# Mutating a nanobody against a PAS fold-4 domain

The target is a PAS fold-4 domain-containing protein from Alphaproteobacteria.

Target sequence: MRHPKLKALYGLWLRLCAGGSFPALDGMSPADLRPWLDNMAILGLDETGGYVYRYYSPAYASAFGGDLTGCTLARIAADRAAVLAAEYDAVRADRLPVSRVYTAMFDGEQQTWERLVLPFFDLDGEVSKLLVAAYRVDA

Starting nanobody, numbered sequentially along the chain: QVQLQESGGGLVQAGGSLRLSCAASGSISPNAPVGWYRQAPGKQREFVAISHGDVTTYAGSVKGRFTISRDNAKNTVYLQMNSLEPEDTAVYYCNVMKGRNWYWGQGTQVTVSA

The two are predicted to dock like this:
């Protein structure tokens, strides 16, 4: 993992594991996430088990074509939504963070990004939220 | 199921060093979070160090003195403890996340004399 902001966010997730805990968002304040709020989204699950954006940073709304808060992955191009859903499904099944470096075209420019997906757990020990953070990195 | 066994504890003078080992008796994902914790008499168990992938984090009281490391081929986690102080005296435990559970070792005693 390359980006120092993502390393720090991963470190926070690991510290929430301290004492044999499984990280939960409900006990966190907005101040705990302030360093990352402009570069993150939070997904929850709807009643069908589909992904819904519960938080979508303003910088993502500007960079990726609109605010997706309250929307499902259906608002994203089908091929990209399928890739994201598969990654989110893997994180829920494995119960462990995943990071990926990817290069794609954004705004007519080839850009390289690093994405971290963090699972967060409810009181029953199930993954109930995903925190997704992404930063532009060098190729 | 994972069973963990710590070793390497003992009596050491202040300023000394110890290396703790945590051997696992089951498959551990190379990507599983692994950690070290300690409990002094009459106190709550406290965080020491945790590692996942290439990311590590430490309690402030041990940062710069302790180093967590991992040998996936040997299924073993290490804690190198340098510049030991009497306040480091505790039973040290390792743990690992696998599936829906954290698995804990039985602990190893570290005693640092003045």
């Amino acid at each position: 993992m390359r980006h120092p902001k993502l390393k720090a966010l991963y470190g926070l997730w690991l510290r929430l594991c301290a004492g044999g805990s499984f990280p939960a968002l409900d006990g966190m304040s907005p101040a705990d996430l302030r360093p990352w709020l402009d570069n993150m989204a939070i997904l929850g699950l709807d009643e069908t088990g589909g992904y819904v954006y519960r938080y979508y940073s303003p910088a993502y709304a500007s960079a990726f074509g609109g605010d997706l808060t309250g929307c499902t992955l259906a608002r994203i191009a089908a091929d990209r939504a399928a890739v994201l859903a598969a990654e989110y499904d893997a994180v829920r099944a494995d119960r462990l963070p995943v990071s990926r470096v990817y290069t794609a075209m954004f705004d007519g420019e080839q850009q390289t990004w690093e994405r971290l997906v963090l699972p967060f757990f409810d009181l029953d020990g199930e993954v109930s939220k995903l925190l997704v953070a992404a930063y532009r990195v060098d190729a | 199921q994972v069973q963990l066994q710590e070793s390497g504890g003992g009596l050491v003078q202040a300023g000394g060093s110890l290396r703790l080992s945590c051997a696992a008796s089951g498959s551990i994902s190379p990507n599983a979070p692994v950690g070290w914790y300690r409990q002094a008499p009459g106190k709550q168990r406290e965080f020491v160090a945790i590692s996942h992938g290439d990311v590590t984090t430490y309690a402030g009281s041990v940062k710069g003195r302790f180093t967590i490391s991992r040998d996936n081929a040997k299924n073993t986690v290490y804690l190198q403890m340098n510049s030991l102080e009497p306040e480091d005296t505790a039973v040290y435990y390792c743990n690992v996340m696998k599936g829906r559970n954290w698995y804990w070792g039985q602990g190893t005693q570290v005693t640092v004399s003045a």

All structures and effects on binding here are computed predictions, not measurements.

Round 1. The starting nanobody is our first template, the design each variant must beat. We mutate N to Y at position 31 in CDR1 and G to M at position 99 in CDR3. N31 grazes the target's L96 and P97, while G99 makes a backbone hydrogen bond to its R95. My read of the prediction is a large loss in affinity. The variant finds no reliable binding position, so either bulky newcomer could be responsible. The template stays.

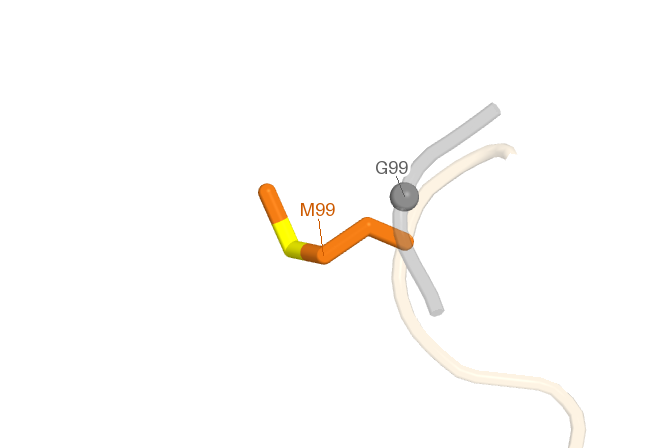
G to M at position 99, with no target residue near enough to draw; in close-ups, old side chains are gray, new ones orange and target residues blue. In every panel, a dashed line is a polar contact in that particular model; some don't hold up in repeat predictions, and the text doesn't count them.

Round 2. We mutate H to W at position 52 in CDR2 and R to T at position 100 in CDR3. H52 hydrogen-bonds to the target's Y10 and also touches L14, L96 and P97. R100 forms a salt bridge with the target's E126, but lies against the like-charged R95. Adding these mutations is predicted to make binding much weaker. No dependable complex emerges. Tryptophan may crowd its site, and threonine cannot form the salt bridge, but we cannot separate these effects. We discard both.

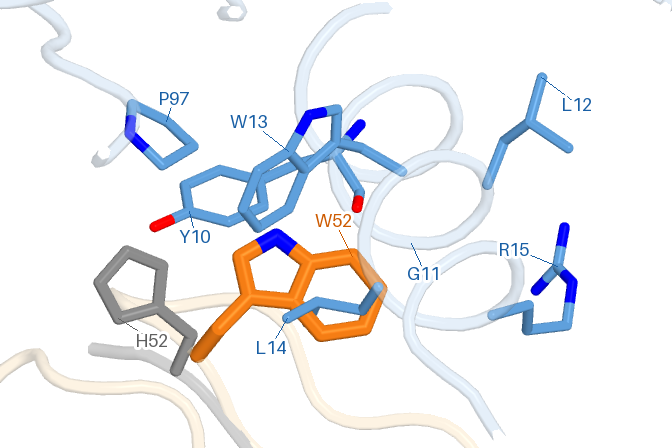
H to W at position 52, laid onto the template's pose, with target residues Y10 through R15 and P97.

Round 3. We mutate only G to K at position 99, where the backbone bonds to the target's R95. In the prediction, this strongly disfavors complex formation, and the nanobody's placement becomes uncertain. Glycine permits backbone shapes that other residues resist, so the loop may depend on it. This could also explain round 1. We keep G99.

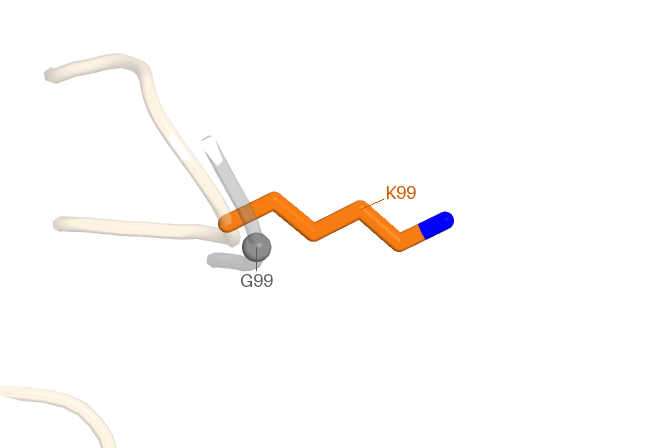
G to K at position 99, with no target residue near enough to draw.

Round 4. We mutate H to Q at position 52 and V to I at position 55, both in CDR2. H52 bonds to the target's Y10 and touches L14, L96 and P97, while V55 rests against Y10 and L14. Here I read a large gain in predicted affinity. Q52 keeps the Y10 bond and L14 contact, and I55 additionally reaches the target's M1 and K7. The binder's I50 now meets the target's C17, although its D54 and T57 lose hydrogen bonds to M1 and R15. A flexible amide and a longer hydrophobic side chain may together fit this helix better. The pair enters the template.

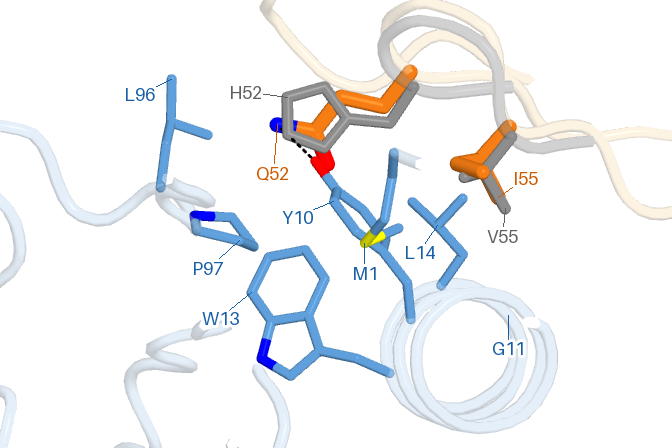
H to Q at position 52 and V to I at position 55, with target residues including M1, Y10 and L14.

Round 5. We mutate I to S at position 50 in CDR2, where isoleucine lies against the target's L14 and C17. This mutation is expected to make binding much weaker. S50 touches only L14, and the framework contacts rearrange: the binder's Y37 moves from the target's G19 to L14 and C17, and its F47 from A18 to L14. Small, polar serine probably leaves a hydrophobic space underfilled. I50 stays.

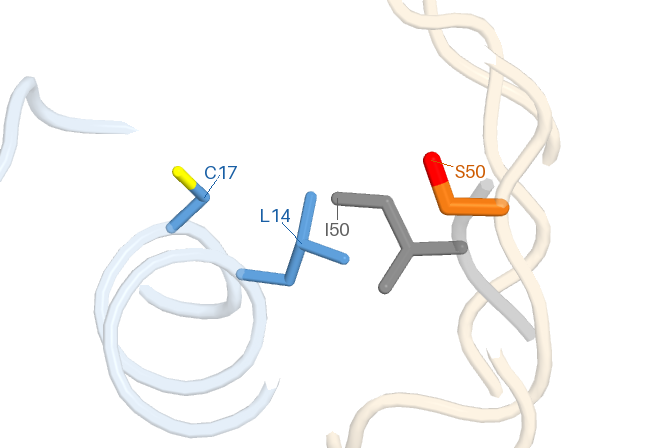
I to S at position 50, with the target's L14 and C17.

Round 6. We mutate I to F at position 55 and T to S at position 57, both in CDR2. I55 covers the target's M1, K7, Y10 and L14, and T57 leans on its R15. The pair is predicted to disfavor complex formation. F55 misses L14, S57 only brushes R15, and the binder's F47 loses R15 too. The binder's W102 gains a bond to the target's G20 backbone, but this apparently does not repay the looser fit along the helix. Neither mutation is kept.

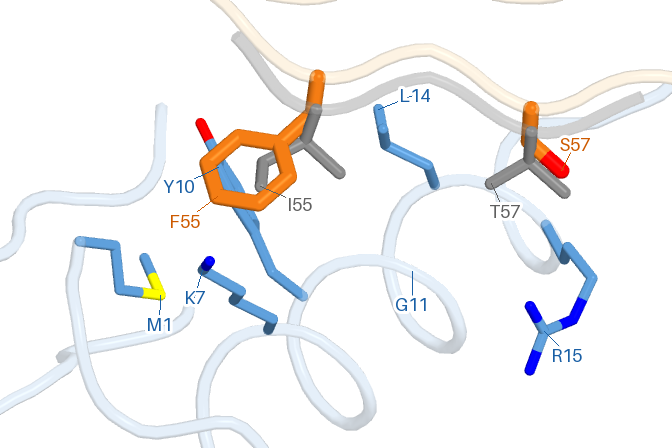
I to F at position 55 and T to S at position 57, with target residues including Y10, L14 and R15.

Round 7. In CDR3, we mutate N to F at position 95 and W to H at position 102. N95 hardly reaches the target's G20, whereas W102 spreads over C17, G20 and F22 and bonds to the S21 backbone. I read the result as a large loss in predicted affinity. There is no trustworthy complex to inspect. Histidine may cover too little of this loop, or phenylalanine may not fit. The template is unchanged.

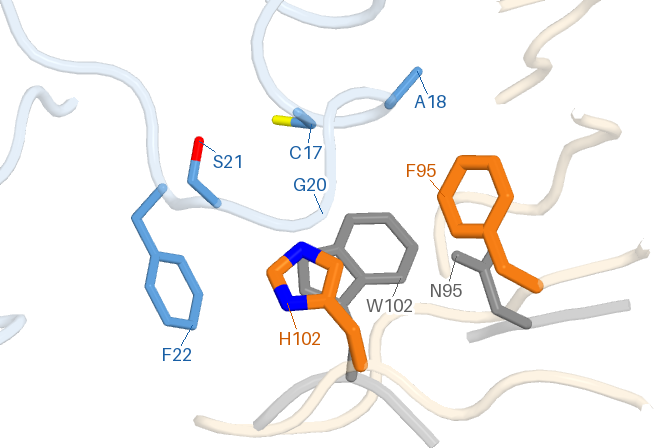
N to F at position 95 and W to H at position 102, with the target's C17, A18, G20, S21 and F22.

Round 8. We mutate N to R at position 31 in CDR1 and T to S at position 56 in CDR2. N31 just skims the target's L96, and T56 has no lasting contact. Adding these should make modelled binding tighter. R31 forms a salt bridge with the target's D94, lies along L96 and bonds to the P97 backbone, while S56 remains uninvolved. Arginine's reach and charge are the plausible explanation, though it is not tested alone. Both mutations join the template.

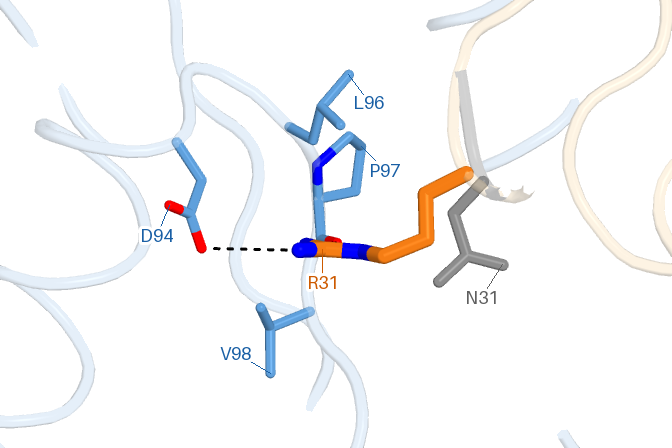
N to R at position 31, with the target's D94, L96, P97 and V98.

Round 9. We mutate I back to V at position 55 and W to Q at position 102. I55 touches the target's M1, K7, Y10 and L14, while W102 engages C17 and G20 through F22. The computed result strongly disfavors complex formation. V55 retains only Y10, and Q102 touches G20 and bonds to the C17 backbone but misses F22. Elsewhere, contacts are gained and lost, with the binder's M97 leaving F22 and its G99 releasing R95. Shrinking two hydrophobic side chains probably buries too little surface. We keep the template.

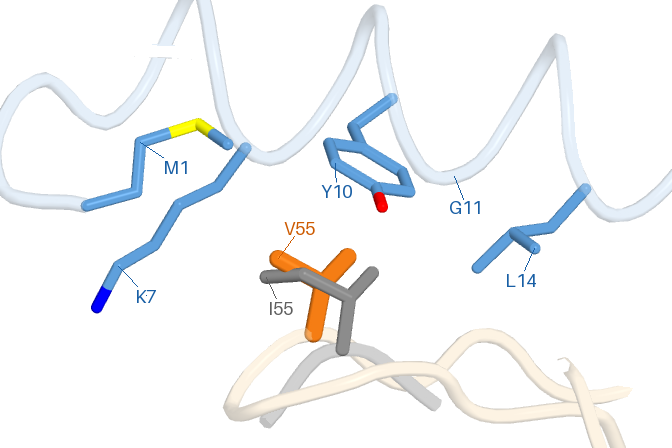
I to V at position 55, with the target's M1, K7, Y10, G11 and L14.

Round 10. We mutate S to N at position 51 in CDR2 and G to T at position 99. S51 grazes the target's L14, and G99 bonds to its R95. My read is a loss in predicted affinity. T99 preserves the backbone bond, but N51 makes no persistent contact and the binder's I50 loses the target's C17. Glycine is thus not essential for that bond, and these modest changes do not clearly explain the loss. Both mutations are dropped.

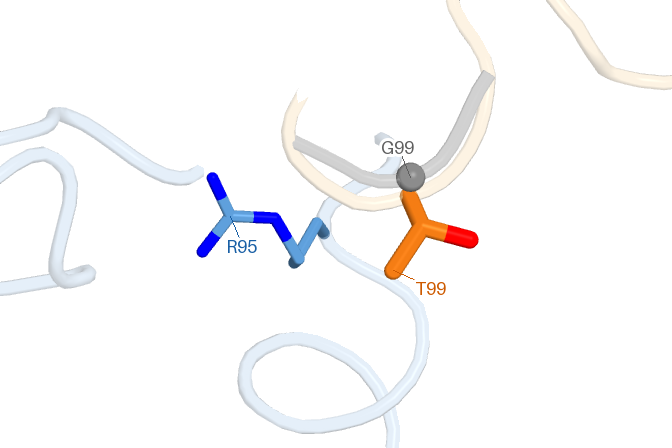
G to T at position 99, with the target's R95.

Round 11. We mutate T to V at position 57, where threonine rests against the target's R15. This is expected to make binding tighter. V57 keeps R15 and adds the target's G11. Valine has nearly threonine's shape, with a methyl replacing the hydroxyl. Since that hydroxyl has no bond to the target in the template, a nonpolar group probably suits the spot better. V57 goes into the template.

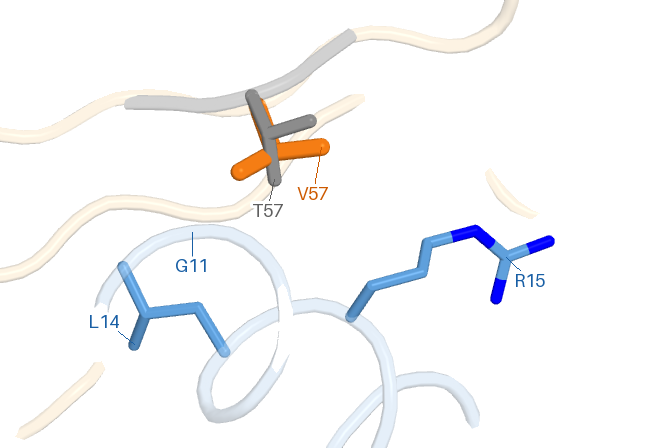
T to V at position 57, with the target's G11, L14 and R15.

Round 12. We mutate I to F at position 50 and V to L at position 57. I50 contacts the target's L14 and C17, and V57 its G11 and R15. The prediction has this pair strongly disfavoring complex formation. F50 now meets Y10 and L14, while L57 moves to K7 and Y10. The binder also loses its R31 salt bridge and framework packing against the target's A18 and G19. The extra bulk seems to push the nanobody out of register. The template stands.

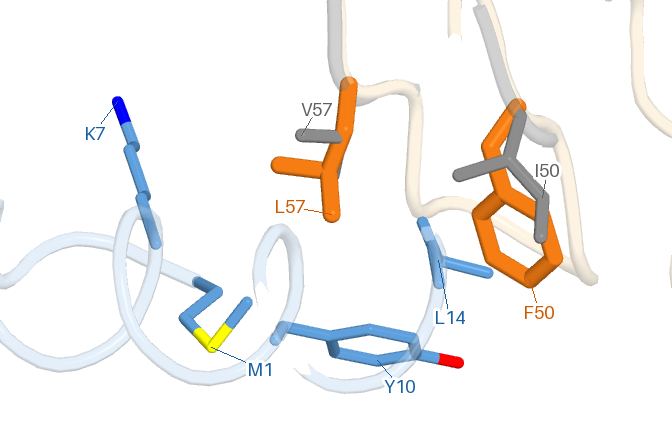
I to F at position 50 and V to L at position 57, with the old binder laid onto the new pose beside the target's M1, K7, Y10 and L14.

Round 13. We mutate Q back to H at position 52 and W to N at position 102. Q52 bonds to the target's Y10 and touches L14, while W102 covers C17, G20 and F22. I read a large drop in predicted affinity. The variant has no credible docked position. Because the starting nanobody docks with H52, I suspect the missing tryptophan, although the pair cannot prove it. We retain neither mutation.

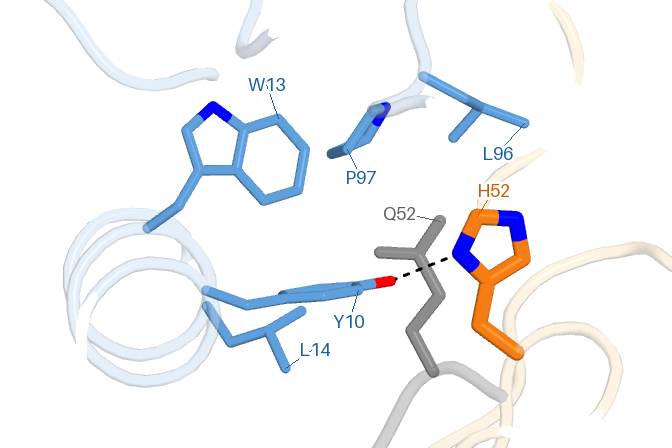
Q to H at position 52, with the target's Y10, W13, L14, L96 and P97.

Round 14. We mutate N to V at position 101 in CDR3, which only brushes the target's F22. This should leave predicted binding about the same. V101 makes equally marginal contact, so the side chain probably contributes little to the interface. The template keeps N101.

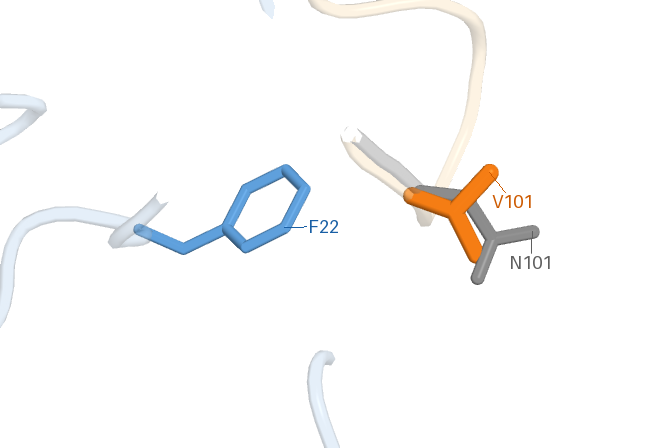
N to V at position 101, with the target's F22.

Round 15. In CDR3, we mutate M to R at position 97 and W to N at position 102. Both old residues touch the target's F22, and W102 also engages C17, G20 and S21. The pair is predicted to strongly disfavor complex formation. R97 touches C17 and F22 and bonds to the backbone of C17, G20 and S21. N102 engages only G20, with a backbone bond, and the binder's P33 loses the target's L14. New hydrogen bonds may not repay the cost of stripping water from polar groups and losing a broad aromatic surface. The template stays.

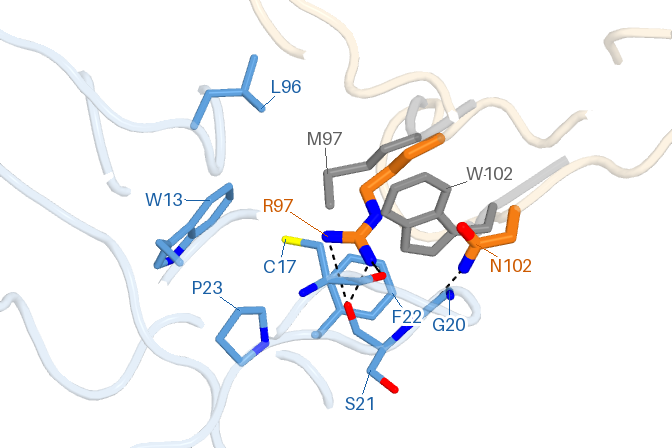
M to R at position 97 and W to N at position 102, with target residues including C17, G20, S21 and F22.

The best design is the template from round 11, carrying R31, Q52, I55, S56 and V57. It is predicted to bind far better than the starting nanobody, through a confidently modelled interface.

Final sequence: QVQLQESGGGLVQAGGSLRLSCAASGSISPRAPVGWYRQAPGKQREFVAISQGDISVYAGSVKGRFTISRDNAKNTVYLQMNSLEPEDTAVYYCNVMKGRNWYWGQGTQVTVSA

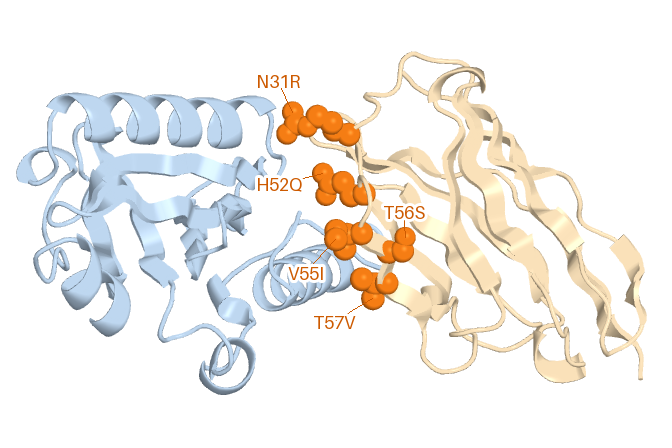
The final complex, with the target pale blue, the binder pale orange and side chains that differ from the start as orange spheres.

Against the target's helix around Y10, L14 and R15, the predictions favor medium-sized hydrophobic side chains at binder positions 50, 55 and 57, with glutamine at 52 bonding to Y10. The binder's P33 adds hydrophobic contact with W13, L14 and L96. Along the target's C17 to F22, they favor keeping the binder's W102 and M97, supported by framework residues Y37, F47 and W104. They also favor arginines at 31 and 100, facing the target's D94 and E126, and glycine at 99.

The predictions argue against serine at 50, long side chains at 99, and phenylalanine or leucine substitutions at the CDR2 positions where they are tried. They also discourage smaller polar residues at 102. Apart from serine at 50 and lysine at 99, these warnings rest on paired mutations, so the blame may be shared.